Q: The target is the bacterial ribonuclease VapC, with this sequence: MMRVMLDTSAYSAFMRGHPELAHALQQADEIYLNAVIVGELLAGFMRGKYRKKNQLELQQFLASPRVSIVDINEETAERYAVILDALWKAGTPIPTNDIWIAASAMQHGCRLLSADAHYQKVGQIIVGHFEAS

The starting minibinder is: SEEEFLELLEQLLAALQKVIKALKAGNSEGAEAGLKEIKEILKEMFKVIESKEQAEDLKNALIALFVPDAPKKHVESFKKWVNGIFEIGVKEHN

This is the structural model for those sequences.
Amino acid sequence: MMRVMLDTSAYSAFMRGHPELAHALQQADEIYLNAVIVGELLAGFMRGKYRKKNQLELQQFLASPRVSIVDINEETAERYAVILDALWKAGTPIPTNDIWIAASAMQHGCRLLSADAHYQKVGQIIVGHFEAS
Amino acid sequence: SEEEFLELLEQLLAALQKVIKALKAGNSEGAEAGLKEIKEILKEMFKVIESKEQAEDLKNALIALFVPDAPKKHVESFKKWVNGIFEIGVKEHN
Repeated sequence: MMRVMLDTSAYSAFMRGHPELAHALQQADEIYLNAVIVGELLAGFMRGKYRKKNQLELQQFLASPRVSIVDINEETAERYAVILDALWKAGTPIPTNDIWIAASAMQHGCRLLSADAHYQKVGQIIVGHFEAS
Repeated sequence: SEEEFLELLEQLLAALQKVIKALKAGNSEGAEAGLKEIKEILKEMFKVIESKEQAEDLKNALIALFVPDAPKKHVESFKKWVNGIFEIGVKEHN
């Protein structure tokens, strides 16, 4: 079973037709987002020109049977603490939202698809890094 | 207008789901009917699209929303079909 998680950069690139992401999502058995990712997307839509269009497209994407939003809960928080401690010890801090996204990916055994190089510093997860065009 | 575009977009997304559902069920007649709906909706959308960029974004979104749900064997044929429609539609309405 192949599980992937999309951060904001991956969702946006996928919607623009990025071929590596199209291939990855077609191969995945389950596609995950968490509340942090969805919140970042919605906030970005509120500041852009195409708010309603972008909201409709996200609703359609989330309606897919393979797509789920996973909860941030106590198990997520436990993994957040492990990741944060490791980043502190390595001297390689990343933004707090990114730690929560990584913790969800760890909790659910997801490969995290992202254009953000920050995630490569998180040894507890498998990252599918791609170049944003 | 933006309101016309959004109304057509809602119809387009609904027709896309009809196609995907029919393809999953092996219902070729239902899938063909849904594809015809998509084509007719796109003809109306081309009348209100204001730029080549907007048309490209719409094409990419339509393909991207097909991929998560559709049977894998239909993905490449759907991409080719949509690309052909947009090549013709953009030329005729721009």

A: Every structure and outcome here is computed, with no experimental confirmation.

Q: The first step is P68→E, in the binder's third helix. The proline rests against target F14 and F61 and makes a backbone hydrogen bond to R66. Is predicted binding better, worse or the same?

A: Far worse, and the starting design remains the template on which changes are made. The variant has no reliable bound position. A likely reason is that glutamate brings a charge against aromatic rings, which cannot replace the water it would have to shed.

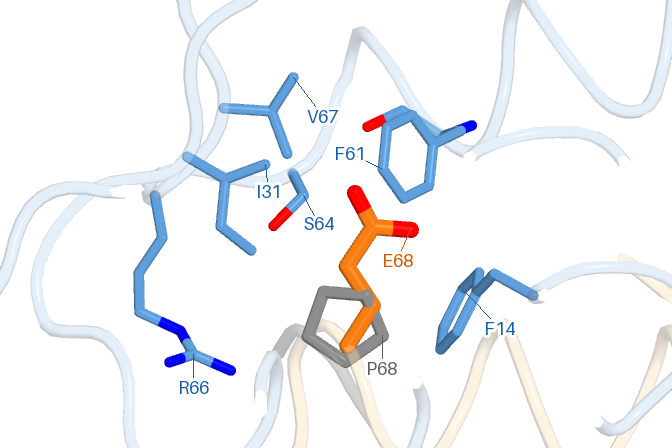
P68→E near target F14, F61 and R66, overlaid on the earlier pose, with the old side chain gray, the new one orange and target residues blue. In every panel, a dashed line is a polar contact in that particular model; the description keeps to bonds found in a majority of the models.

Q: Binder A64, also in helix 3, sits against target F14 and M15. Is A64→K likely to gain or lose affinity?

A: Likely to lose a great deal, so alanine stays. The prediction settles on no convincing complex. Lysine is probably too long and too charged for a spot where a methyl group meets nonpolar side chains.

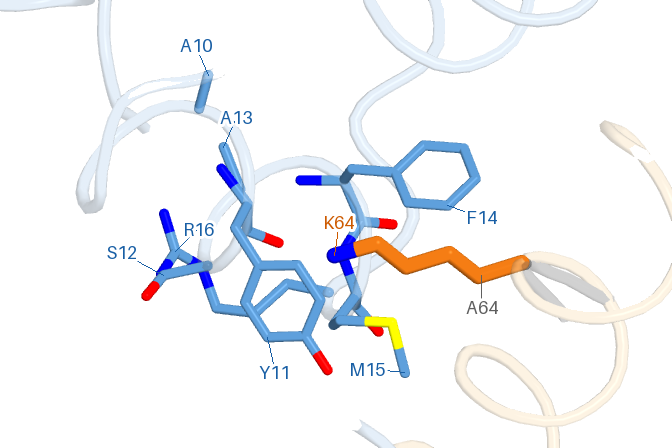
A64→K overlaid on the earlier pose, beside target F14, M15 and R16.

Q: In helix 4, binder V75 touches target Q26. Is V75→M predicted to bind less well than the template?

A: No, it is predicted to bind far better, and it becomes the template. Methionine still lies against Q26, and binder V67 now reaches target L25. The longer, flexible side chain may fit Q26 better and let nearby helix 3 settle closer.

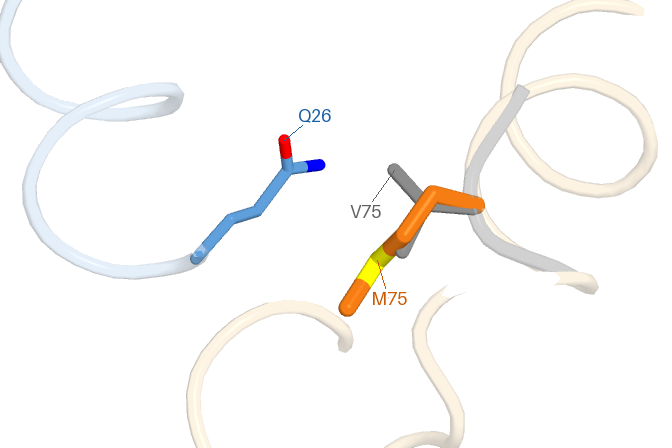
V75→M beside target Q26.

Q: Binder L13, in helix 1, leans on target L56 and Q60. Does L13→P come out better, worse or the same?

A: Far worse in the prediction, with no dependable placement on the target, so leucine is kept. Proline lacks the backbone NH that a mid-helix residue needs, so it probably distorts helix 1 as well as removing leucine's packing surface.

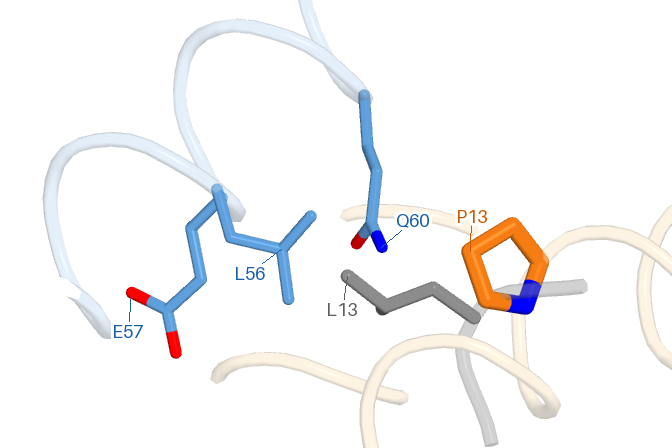
L13→P with target L56, E57 and Q60.

Q: P68→A replaces the binder proline that meets target F14, F61 and R66. Should affinity rise or fall?

A: It is expected to rise, and A68 joins M75 in the template. Alanine keeps those contacts and adds a backbone hydrogen bond to target S64, although binder L65 loses touch with target E57. Removing the proline ring may free the backbone for this bond while leaving a nonpolar group against the phenylalanines.

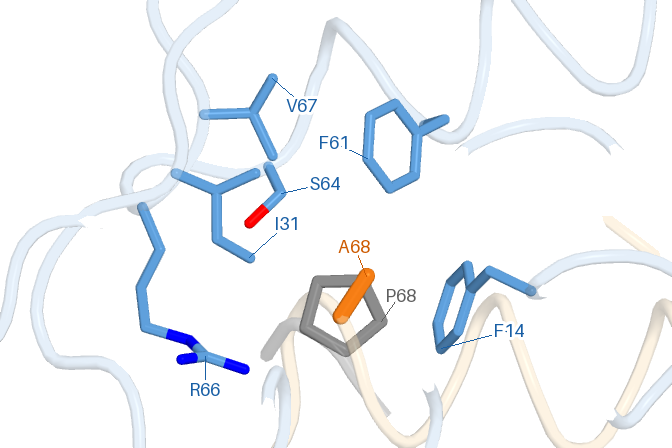
P68→A among target F14, F61, S64 and R66.

Q: Binder G34, in helix 2, has no stable contact with the target. Does G34→A weaken modelled binding?

A: No, modelled binding is about as good, and the template keeps glycine. Alanine makes no lasting contact either. It generally favors a helix more than glycine does, but no benefit shows here.

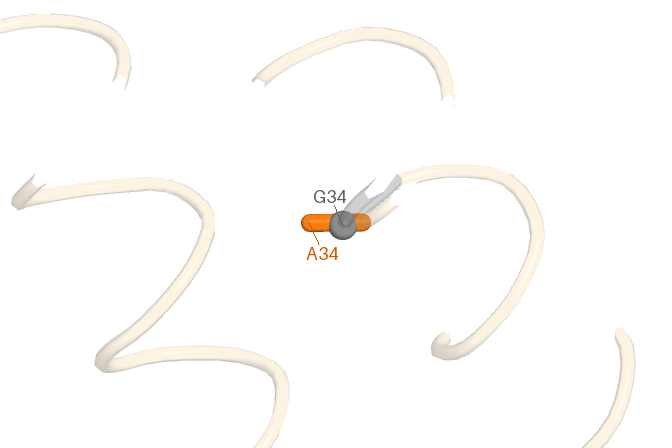
G34→A, with no target residue near enough to draw.

Q: Binder E10, in helix 1, lies along target L56. Is E10→S better, worse or the same for predicted binding?

A: About the same, so E10 stays. The shorter serine only grazes L56, which suggests that this contact contributes little.

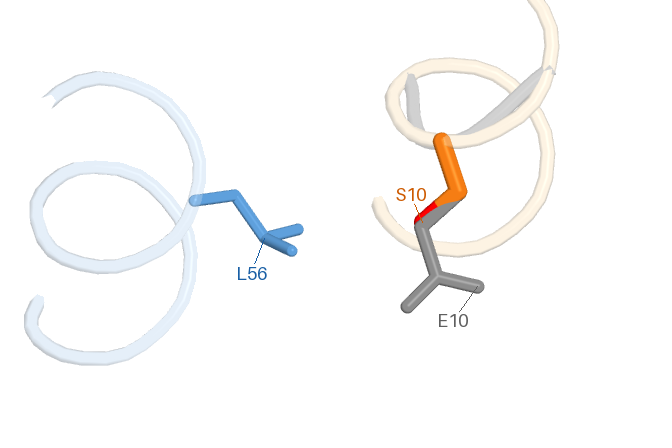
E10→S beside target L56.

Q: Binder E76, in helix 4, just brushes target Q26. Is E76→D likely to gain or lose affinity?

A: Likely neither; affinity probably holds, and the template is unchanged. Aspartate keeps the charge and the same faint contact, so the target presumably meets much the same surface.

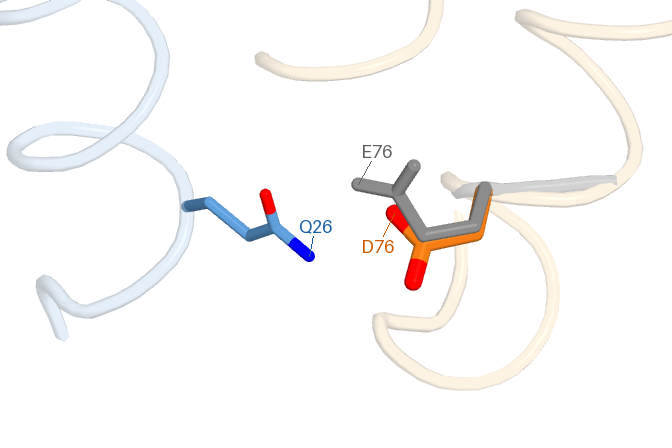
E76→D near target Q26.

Q: Binder D69, in helix 3, touches target S64 and hydrogen-bonds to it. Is D69→R expected to bind less well?

A: No, it is expected to bind about as well, and it is not carried forward. Arginine still touches S64 but now lies against target Q60 and hydrogen-bonds there instead. Binder K72 gains a hydrogen bond to the backbone of target Q26, while binder Q17 loses contact with Q60. These exchanges may roughly cancel, despite the reversed charge.

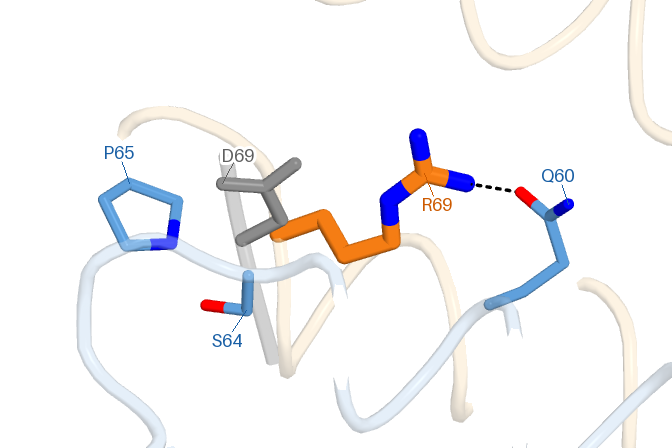
D69→R with target Q60, S64 and P65.

Q: Binder L65, in helix 3, nestles among target M15, Q60 and F61. How does L65→I compare with the template: better, worse or the same?

A: Predicted binding is far worse, so leucine remains. Isoleucine keeps M15 and Q60 but misses F61, and a new hydrogen bond from binder K72 to the backbone of target Q26 does not compensate. The two side chains are equal in size, so shape is the likely cause: isoleucine branches nearer the backbone and seems unable to fill the space by the ring.

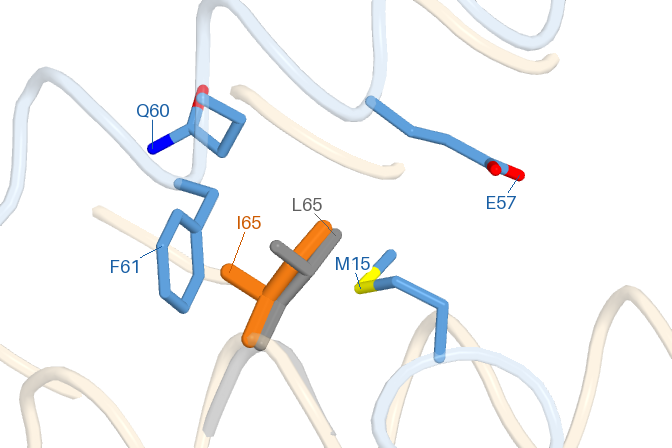
L65→I with target M15, E57, Q60 and F61.

Q: Binder M75 rests on target Q26. Would M75→S be likely to gain or lose affinity?

A: Likely to lose it, and methionine stays. Serine forms a hydrogen bond to Q26 but gives up the packing. Covering that glutamine appears to be worth more than an exposed hydrogen bond, which must compete with water.

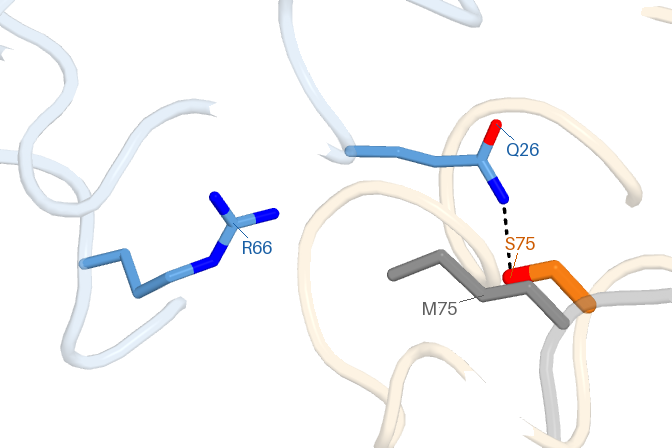
M75→S near target Q26 and R66.

Q: Binder A68 touches target F14 and F61, with backbone hydrogen bonds to S64 and R66. Does the prediction have A68→S binding less well?

A: Yes, it is predicted to bind less well, so alanine is retained. All those contacts persist, so they do not explain the loss. One possibility is the cost of partly burying a hydroxyl against the aromatic rings.

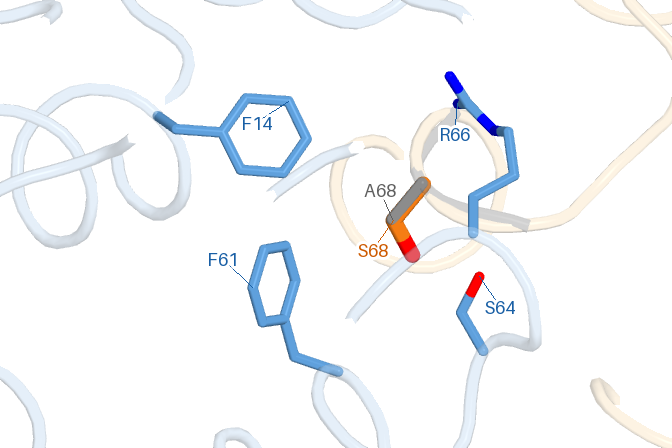
A68→S among target F14, F61, S64 and R66.

Q: Binder N60, in helix 3, lies against the target loop at R16 and G17 and hydrogen-bonds to the R16 backbone. Is N60→H better, worse or the same?

A: Computed binding is about the same, and N60 stays. Histidine touches both loop residues without making the hydrogen bond. Either that bond matters little or the ring's packing makes up for it.

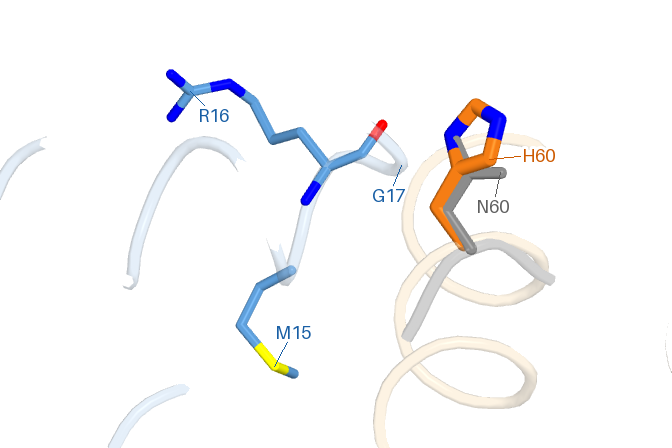
N60→H beside target M15, R16 and G17.

Q: A68→W puts tryptophan where the binder's alanine meets target F14 and F61 and bonds through the backbone to S64 and R66. Is a gain or loss of affinity likely?

A: A large loss is likely, and the change is dropped. Tryptophan touches target F14, L25, I31, F61, S64, R66 and V67, and binder D69 gains a salt bridge to R66. However, the backbone bond to S64 goes, binder N60 loses its bond to target R16 and its contact with G17, and binder V67 leaves target F14. The bulky ring may lever helix 3 out of its seat, so touching more residues need not mean fitting better.

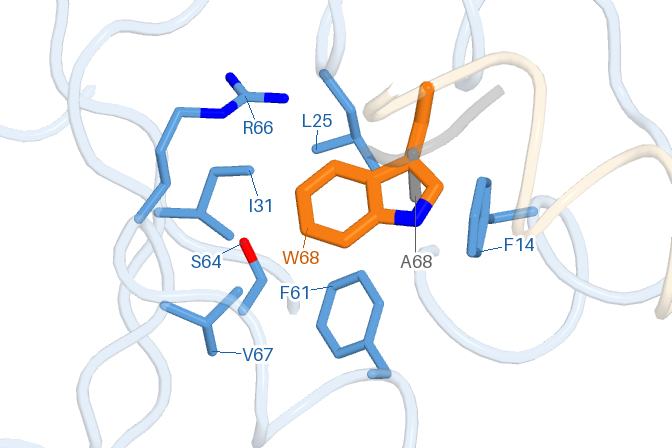
A68→W among target F14, L25, I31 and F61, with the old binder overlaid on the new pose.

Q: A64→G removes the binder methyl group that meets target F14 and M15. Is modelled binding weaker?

A: Yes, modelled binding is weaker, and the template keeps A64. Glycine hardly reaches F14 and no longer meets M15, and binder A68 also loses F14. The methyl probably fills a small space there, and glycine may loosen the helix too.

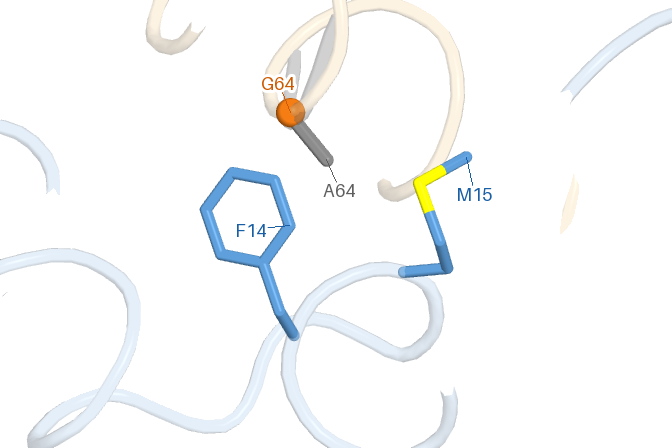
A64→G beside target F14 and M15.

Q: A68→E places glutamate where the binder's alanine lies against target F14 and F61. Is the prediction better, worse or the same?

A: Far worse, so the template holds. No trustworthy bound arrangement emerges, just as when glutamate replaces proline here. This again suggests that the aromatic patch tolerates a negative charge poorly.

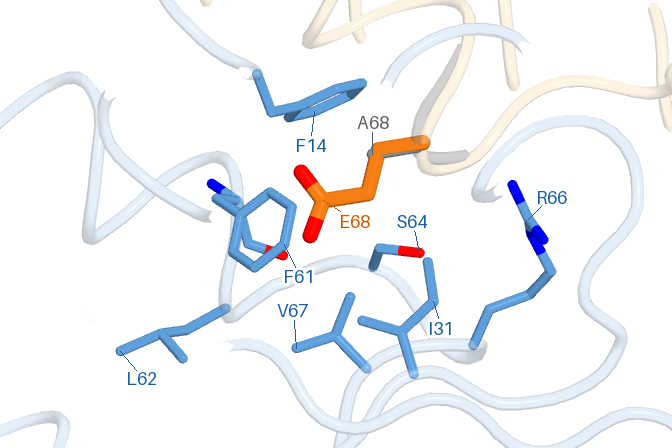
A68→E overlaid on the earlier pose, near target F14, I31, F61 and R66.

Q: Binder V67, in helix 3, contacts target F14, L25 and Q26 and makes a backbone hydrogen bond to R66. Should V67→Q gain or lose affinity?

A: It is expected to lose heavily, and valine stays. The binder's placement becomes too uncertain to describe new contacts. Glutamine is longer and polar, and probably suits the greasy surface of F14 and L25 much less than compact valine does.

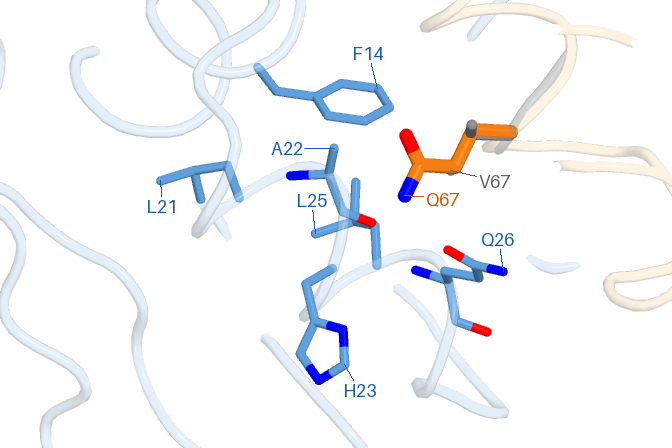
V67→Q overlaid on the earlier pose, near target F14, A22, L25 and Q26.

Q: A68→L replaces the binder alanine that touches target F14 and F61 and has backbone bonds to S64 and R66. Is it predicted to bind less well than the template?

A: No, it is predicted to bind better, and it becomes the template. Leucine lies against F14, F61 and S64, keeping the backbone bond to R66 but not the one to S64. Binder A61 now meets target E57, binder V67 reaches target A22, and binder D69 forms a salt bridge with target R66. In exchange, binder L13 leaves target L56, binder N60 leaves target G17, and binder V67 loses its backbone bond to R66. Leucine plausibly fills the aromatic patch more fully than alanine, without tryptophan's crowding.

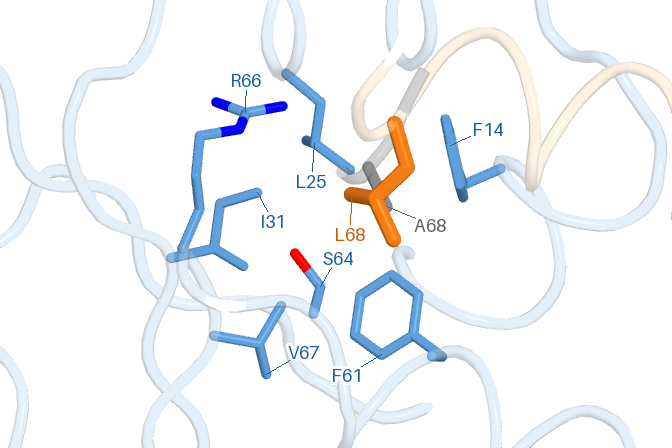
A68→L among target F14, F61, S64 and R66.

Q: On this template, binder A64 still sits against target F14 and M15. Is A64→K better, worse or the same here?

A: Predicted binding is far worse, and alanine is kept. As on the starting design, no credible complex forms in the prediction. Even with M75 and L68 in the binder, this spot seems unable to take a long, charged side chain.

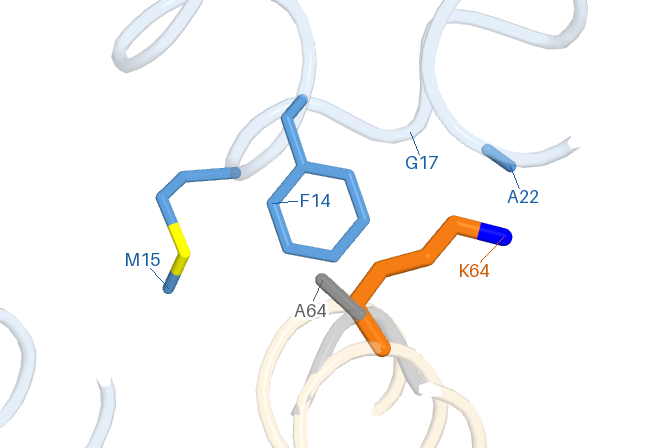
A64→K with target F14, M15, G17 and A22.

Q: Which design is best overall?

A: The one carrying P68→L/V75→M. It is predicted to bind far better than the starting design, and its interface is modelled with confidence. Its sequence is: SEEEFLELLEQLLAALQKVIKALKAGNSEGAEAGLKEIKEILKEMFKVIESKEQAEDLKNALIALFVLDAPKKHMESFKKWVNGIFEIGVKEHN

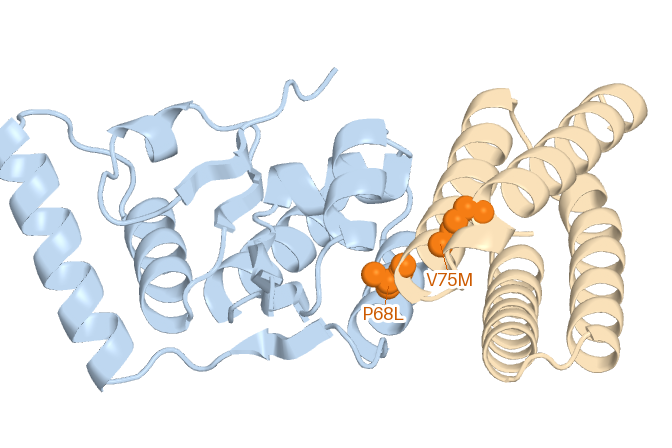
The final complex, with the target pale blue, the binder pale orange and the side chains changed by P68→L/V75→M as orange spheres.

Q: What does this target want from a binder?

A: The predictions favor closely fitted nonpolar side chains on binder helix 3, set against target F14, M15 and F61. That means a small alanine at 64, leucine at 65 to reach F61, compact valine at 67, and a medium-sized hydrophobic residue at 68, where leucine does best of those tried.

On binder helix 4, they favor methionine over valine or serine at 75, near target Q26. M75 is not among the final design's steady contacts, so its benefit may be partly indirect. Binder helix 1 lies along target K52, K53, L56 and Q60 and probably needs to stay unbroken. Binder positions 10, 34, 60, 69 and 76 each tolerate the one substitution tried, without a gain.

The predictions argue against lysine or glycine at binder position 64, isoleucine at 65, polar or charged side chains at 67 and 68, tryptophan's bulk at 68, and proline at 13. Around the target's aromatic patch, they favor matching size and shape over simply adding contacts.